Student: The site we want to cover mixes acidic side chains with greasy methionines and an aromatic ring. How does a binder satisfy the charges while burying the nonpolar parts?

Tutor: That is the problem posed by this PadR family transcriptional regulator from Salinirubellus salinus. Our structures and changes in binding all come from computer prediction, with nothing measured at the bench.

Student: The target sequence is: MHNLSSFQRDLLITVAGMGPISGTEIKDHIEERWGEEVNHSRLYPNLEDLAMMNLIRINKNTGGRHNHYSVMPMGERNITSYREWESNHLDEEEDAEREENDEIE

The starting nanobody is: QVQLVESGGGLVQPGGSLRLSCAASGSISRFSVMGWYRQAPGEQRESVASMKSNGKTYYADSVKGRFTISRDNAKNTVALQMNSLKPEDTAVYYCHALRQRGDTIDEYWGQGTQVTVSS

Folding the sequences together gives this model.
Amino acid sequence: MHNLSSFQRDLLITVAGMGPISGTEIKDHIEERWGEEVNHSRLYPNLEDLAMMNLIRINKNTGGRHNHYSVMPMGERNITSYREWESNHLDEEEDAEREENDEIE
Amino acid sequence: QVQLVESGGGLVQPGGSLRLSCAASGSISRFSVMGWYRQAPGEQRESVASMKSNGKTYYADSVKGRFTISRDNAKNTVALQMNSLKPEDTAVYYCHALRQRGDTIDEYWGQGTQVTVSS
């Protein structure tokens, strides 16, 4: 399993939840979440890294418009594995659900 | 127009070695990533090994320690040295490259070369 930075994990989840999604749409979503600008020199190399790791696929656009990105099965498994890791570390799921669900969302 | 051409596939016994090579033709641009994917019958195509132009590498867990990727940026070539081959490595291997172009990542694929590991 590849280790992801926090930024890469947010990118992967964004693609999984909103895909097929363009780079500009990903950028807008991440900027809204983080409250700060995300430039090309950070965004696109990290999307490349996710593709290199077989976590997302790059969907070609023959009309010269923006690429779209979709999650790969390995990307879905990566997300699931991380959520399970979270659940295991929050092994008091019942207590966390009672206390944290009101705060998280 | 960019064309990726693979060579070096074939039939080999378990424990053997093969070296795959790939050259880009018609390209004048440097690729940000060059690497290799494989696809076995009934499975999805998966990344095997990749290298960025700055030398950073990625390997699938299943090949780590057995496969070595190398790259010549000046010649736009990439090679995959495959050692200690197993029947599970049997697949069509595709040369793959990425090029960043503004708001776009261009993706290029070779035609594929068969690697068969069988006694």

Tutor: Numbering runs sequentially along each chain, without an antibody scheme. Each step mutates the best design so far, which we call the template.

Student: The first step is I105L. In the binder's CDR3, Ile105 packs against the target's Tyr44, Glu48 and Ile58, with a backbone hydrogen bond to Asn67. What does the mutation do to affinity?

Tutor: It raises predicted affinity, so this becomes the template. Leucine keeps those contacts and reaches the target's Leu47, while the binder's Ser47, Thr104 and Glu107 gain contacts too. Branching farther from the backbone probably fits this hydrophobic patch better.

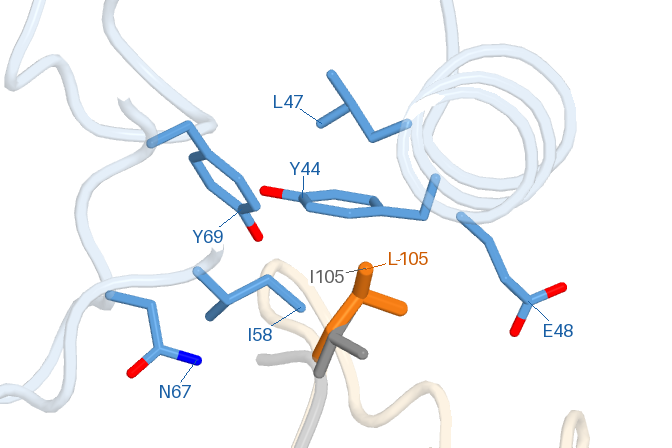
I105L near the target's Tyr44, Leu47, Glu48 and Ile58, with the old side chain gray, the new one orange and target residues blue. Dashes in these pictures mark polar contacts in a single prediction; the discussion ignores those that don't recur across predictions.

Student: Rate Q100L/E107G, both in CDR3. Gln100 lies against the target's Tyr44 and Pro45 and hydrogen-bonds to Glu48; Glu107 rests on its Ile58.

Tutor: It hurts badly in the prediction. Leucine still packs but cannot hydrogen-bond to Glu48, glycine only grazes Ile58, and the binder's Ser47 and Thr104 lose hydrogen bonds. Either mutation could be responsible.

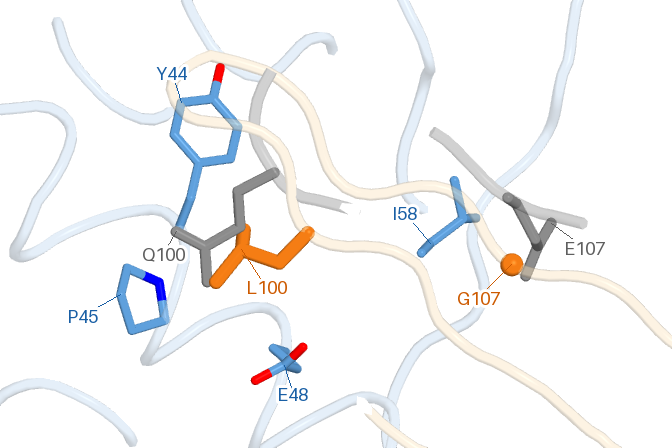
Q100L/E107G with the target's Tyr44, Pro45, Glu48 and Ile58.

Student: Is L98V/L105I favourable or unfavourable? Both CDR3 leucines touch the target's Glu48 and Ile58, and Leu105 also meets Tyr44, Leu47 and Asn67.

Tutor: Strongly unfavourable, as modelled. The binder shifts, putting Val98 on the target's Pro20 and Ile105 near Asn59 to Thr62. The starting design held its place with Ile105, so I suspect the shorter valine.

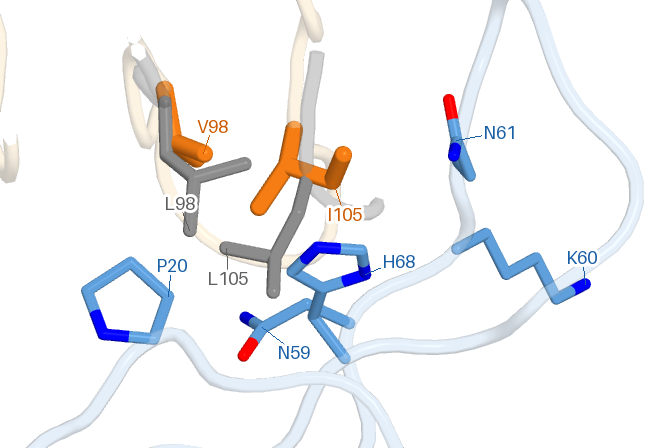
L98V/L105I, designs superimposed, with the target's Pro20, Asn59, Lys60, Asn61 and His68.

Student: What does L105N alone do, replacing the leucine in that same patch?

Tutor: It sharply lowers predicted affinity. Asparagine hydrogen-bonds to the target's Tyr44 backbone and keeps the Asn67 link, but gives up Leu47, Glu48 and Ile58. A new hydrogen bond apparently cannot repay the lost packing.

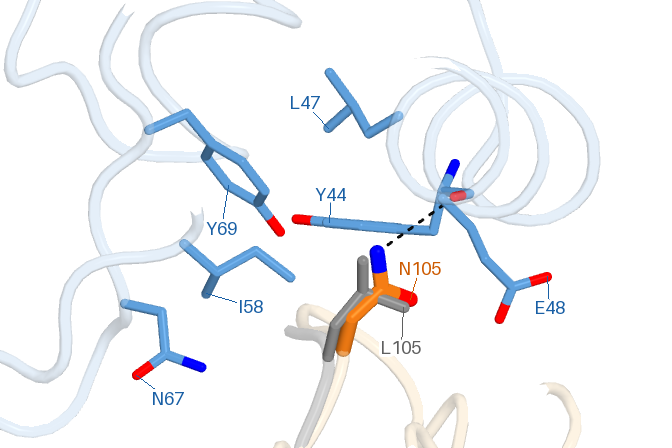
L105N among the target's Tyr44, Leu47, Glu48, Ile58 and Asn67.

Student: How would you rate K52R? Lys52 in CDR2 forms salt bridges with the target's Glu48 and Asp49 and leans on Met52.

Tutor: It hurts predicted binding. Arginine retains all that and adds packing and a backbone hydrogen bond at the target's Pro45, but the binder's Gln100 loses its hold on Pro45 and Glu48. The two side chains may compete in this template.

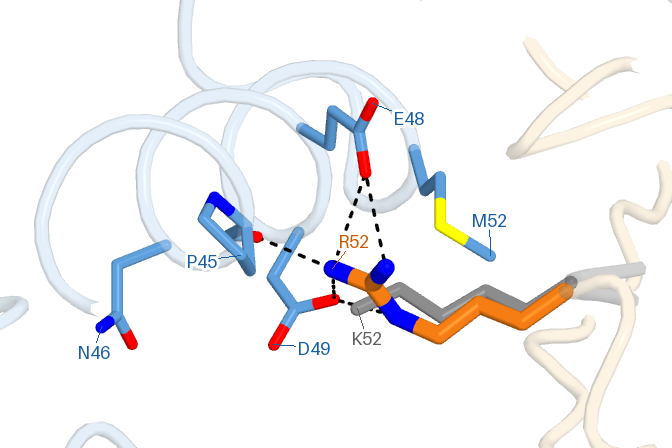
K52R beside the target's Pro45, Glu48, Asp49 and Met52.

Student: Is K52H/L105F favourable? It replaces that salt-bridging lysine and the leucine between the target's Tyr44 and Ile58.

Tutor: It is predicted to be very unfavourable, with no reliable docking. Histidine is shorter and mostly uncharged, and phenylalanine may be too bulky, but this step cannot separate them.

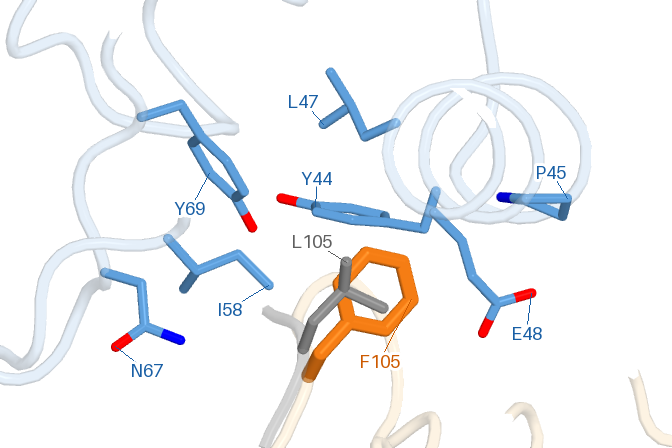
L105F, designs superimposed, near the target's Tyr44, Leu47, Glu48 and Ile58.

Student: In CDR2, Tyr58 lies across the target's Met52 and Met53. How does Y58R affect affinity?

Tutor: Predicted affinity falls steeply, and the placement becomes uncertain. Methionines pack well against aromatic rings, and a flexible, charged arginine is probably a poor substitute.

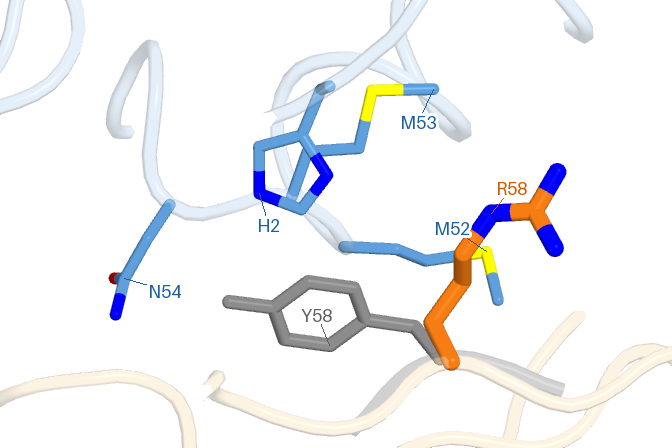
Y58R, designs superimposed, with the target's Met52 and Met53.

Student: Rate L98V/T104W. Leu98 contacts the target's Glu48 and Ile58, and Thr104 in CDR3 hydrogen-bonds to its Asn67.

Tutor: It hurts greatly in the model, leaving no trustworthy arrangement. Both variants containing Val98 fare poorly, though tryptophan also removes a hydroxyl and adds bulk.

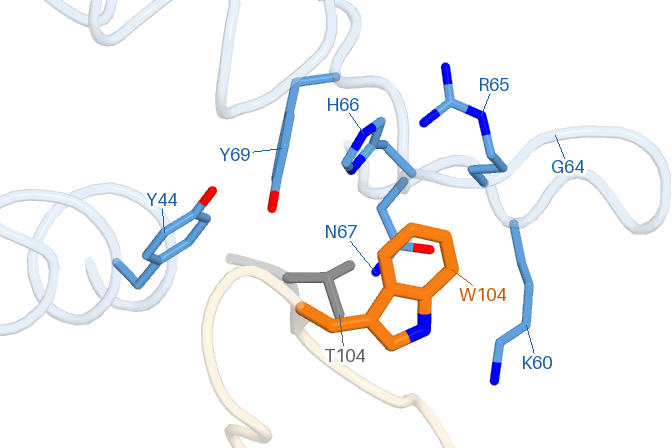
T104W near the target's Tyr44, Arg65, His66, Asn67 and Tyr69.

Student: Which way does S50V/D103I go? Ser50 in CDR2 touches the target's Met52. Asp103 in CDR3 packs against its His40 and Tyr44, with a backbone hydrogen bond to Tyr44.

Tutor: The prediction is heavily unfavourable, with no settled complex to inspect. Both mutations replace polar groups with branched hydrocarbon, and I cannot tell which matters.

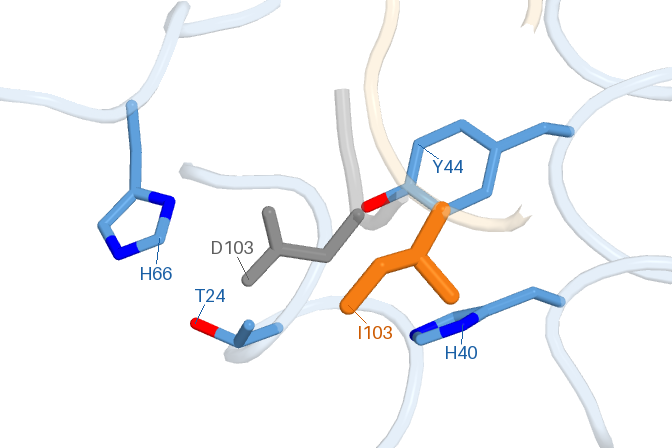
D103I, designs superimposed, with the target's His40, Tyr44 and His66.

Student: What happens to affinity with K52W, at the lysine facing the target's Glu48 and Asp49?

Tutor: It is predicted to drop sharply, and no binding mode is convincing. Tryptophan cannot form salt bridges, so it probably covers two acids without compensating their charge.

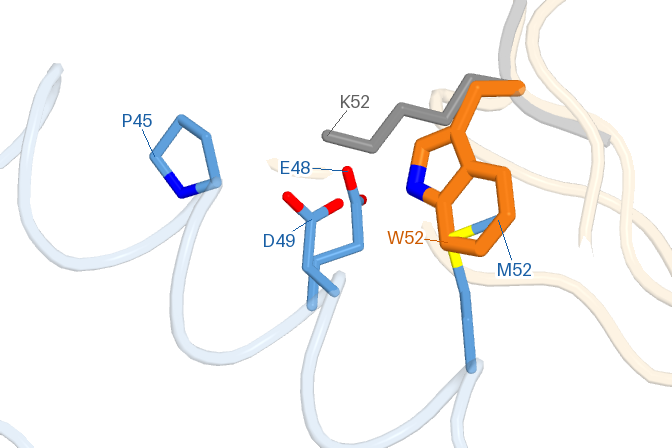
K52W, designs superimposed, beside the target's Glu48, Asp49 and Met52.

Student: Does L98N help or hurt, given the leucine's packing on the target's Glu48 and Ile58?

Tutor: It hurts predicted binding severely, again without a dependable placement. Asparagine is similar in size but polar, suggesting that this position needs a hydrophobic surface.

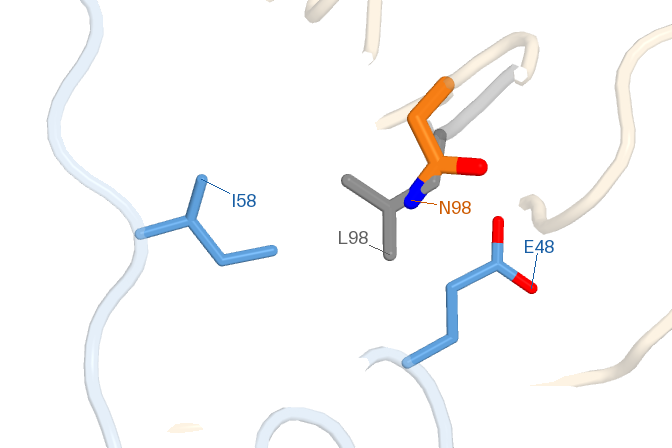
L98N with the target's Glu48 and Ile58.

Student: Is K52H favourable by itself, replacing only the lysine that pairs with those two acids?

Tutor: It is computed to be strongly unfavourable. The binder docks differently, with His52 packing on the target's Met18 and hydrogen-bonding to its backbone. This mutation suffices for a large loss, so the earlier pairing says little about Phe105.

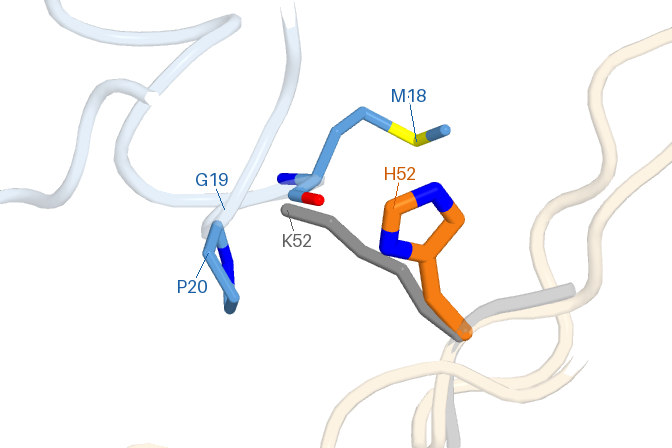
K52H, designs superimposed, near the target's Met18, Gly19 and Pro20.

Student: What does Y58F/T104G do? Tyr58 covers the target's Met52 and Met53, and Thr104 hydrogen-bonds to its Asn67.

Tutor: It raises predicted affinity, and both mutations enter the template. Phenylalanine keeps both methionines and adds the target's Asp49, while glycine only brushes Tyr44. The binder's framework Tyr37 and Ser47 now pack on the target's Met52, and Gly102 bonds to its His40, although binder residues Lys52 and Asp103 lose some packing. The interface may settle more comfortably, but neither mutation earns sole credit.

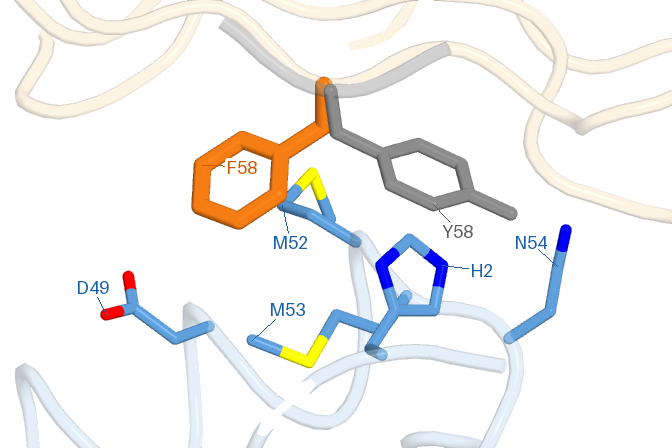
Y58F with the target's Asp49, Met52 and Met53.

Student: Rate Q100W. Gln100 now packs on the target's Pro45 and hydrogen-bonds to Glu48.

Tutor: It hurts considerably, by the prediction. Tryptophan spreads over the target's Ser41, Tyr44 and Pro45 but loses the Glu48 bond, and the binder's Tyr37 and Ser47 come off the target's Met52. Extra surface seems a poor trade for that polar link.

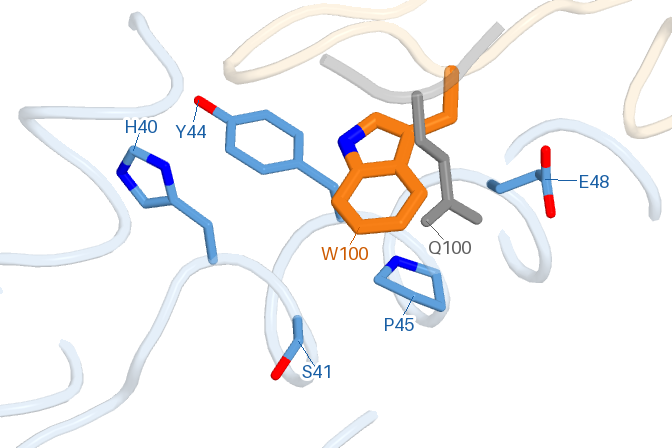
Q100W near the target's Ser41, Tyr44, Pro45 and Glu48.

Student: Is G102L/G104R favourable? In CDR3, Gly102 makes a backbone hydrogen bond to the target's His40, and Gly104 hardly reaches its Tyr44.

Tutor: Unfavourable, as modelled. Leu102 keeps the backbone bond, while Arg104 merely skims the target's Tyr44 and Arg65. The contacts explain little; lost loop flexibility or repulsion from Arg65 might contribute.

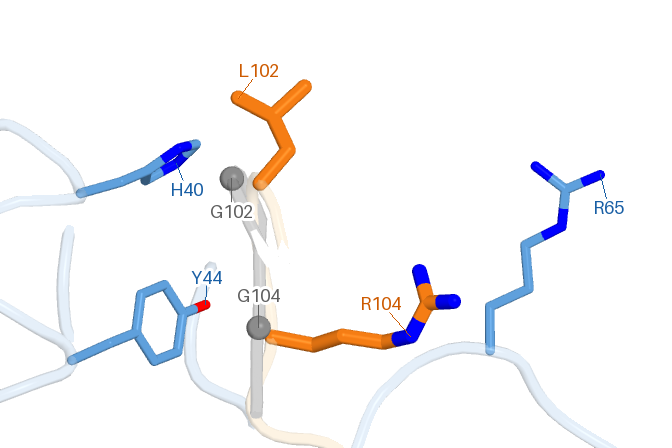
G102L/G104R with the target's His40, Tyr44 and Arg65.

Student: How does affinity respond to F58R/D103T? Phe58 packs on the target's Asp49, Met52 and Met53, and the backbone of Asp103 bonds to its Tyr44.

Tutor: Predicted affinity plunges, and the docking is unreliable. Arginine at binder position 58 was damaging alone, so it could explain this without any contribution from threonine.

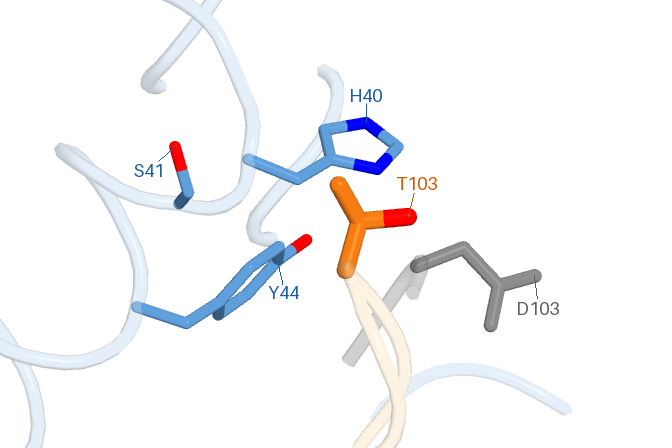
D103T, designs superimposed, near the target's His40, Ser41 and Tyr44.

Student: Rate K52R/G104D. Lys52 pairs with the target's Glu48 and Asp49, and Gly104 has only its faint touch on Tyr44.

Tutor: It helps predicted binding and becomes the template. Arginine keeps both salt bridges, packs on the target's Pro45 and hydrogen-bonds to its backbone. Asp104 hydrogen-bonds to the target's Tyr69 and to both the side chain and backbone of Asn67.

Student: But K52R hurt before.

Tutor: Yes, in a different template. Here the binder's Gln100 keeps its Pro45 and Glu48 contacts alongside the arginine. The aspartate's bonds are a plausible source of the gain, but no variant isolates them.

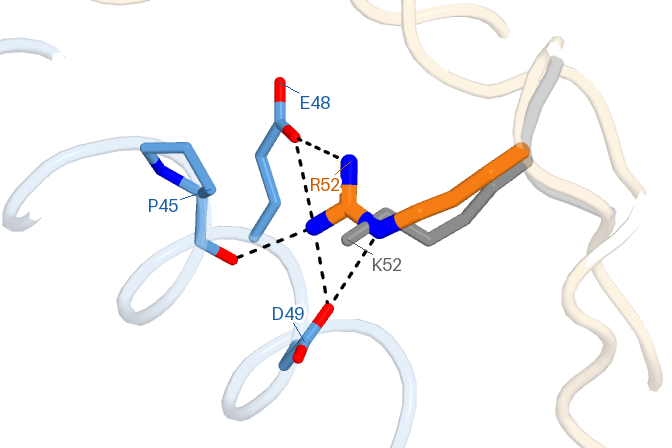
K52R beside the target's Pro45, Glu48 and Asp49.

Student: Is Y59S favourable or unfavourable? Tyr59 in CDR2 just grazes the target's His2.

Tutor: Neither; it looks neutral in the prediction, so the template keeps tyrosine. Serine makes no lasting contact, and there was probably little to lose.

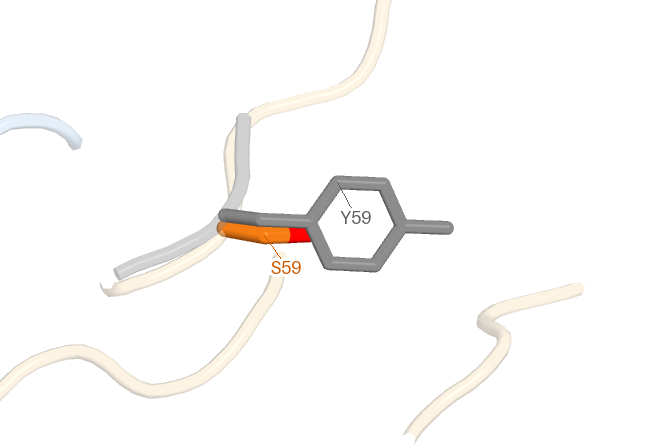
Y59S, with no target residue close enough to draw.

Student: What does Q100E/D104L do to affinity? Gln100 touches the target's Pro45 and bonds to Glu48, while Asp104 bonds to its Asn67 and Tyr69.

Tutor: It greatly lowers predicted affinity, leaving no credible placement. Glutamate would put a negative charge beside Glu48, and a leucine side chain cannot hydrogen-bond. Either could account for it.

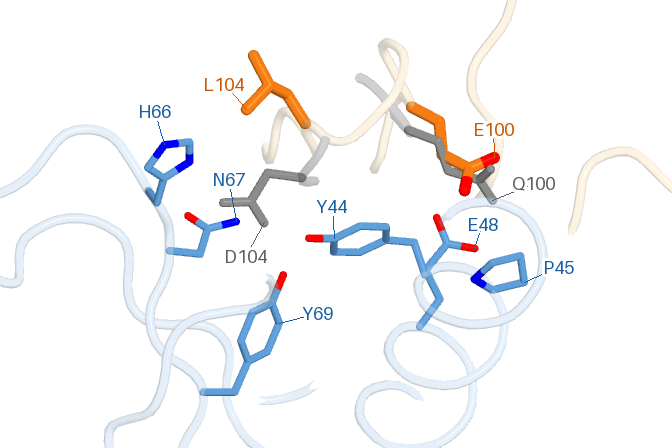
Q100E/D104L, designs superimposed, with the target's Pro45, Glu48, Asn67 and Tyr69.

Student: Which design comes out best overall?

Tutor: The one carrying K52R/Y58F/T104D/I105L relative to the start. It is predicted to bind far better, with a confidently modelled interface.

Its sequence is: QVQLVESGGGLVQPGGSLRLSCAASGSISRFSVMGWYRQAPGEQRESVASMRSNGKTFYADSVKGRFTISRDNAKNTVALQMNSLKPEDTAVYYCHALRQRGDDLDEYWGQGTQVTVSS

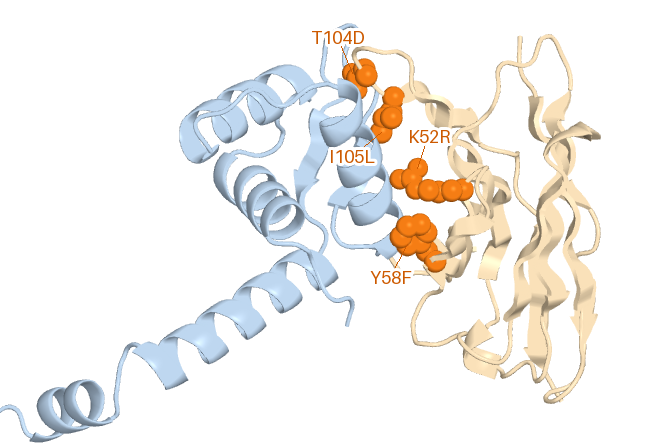
The whole final complex, with the target pale blue, the binder pale orange and side chains that differ from the start as orange spheres.

Student: So what does this target want from a binder?

Tutor: The predictions favor a long, positive side chain at binder position 52, facing the target's Glu48 and Asp49: lysine, or arginine in the final context. Gln100 offers Glu48 a neutral hydrogen-bond donor. They favor leucines at binder positions 98 and 105, against the patch formed by the target's Tyr44, Glu48 and Ile58, and an aromatic ring at 58 over its Met52 and Met53. Aspartate at binder position 104 appears to suit the target's Asn67 and Tyr69, though that evidence comes from a paired mutation.

In the binder, they argue against histidine or tryptophan at 52, arginine at 58, asparagine in place of either leucine and tryptophan at 100. Valine at 98 and other replacements of Gln100 are also suspect, though they only appear in combinations.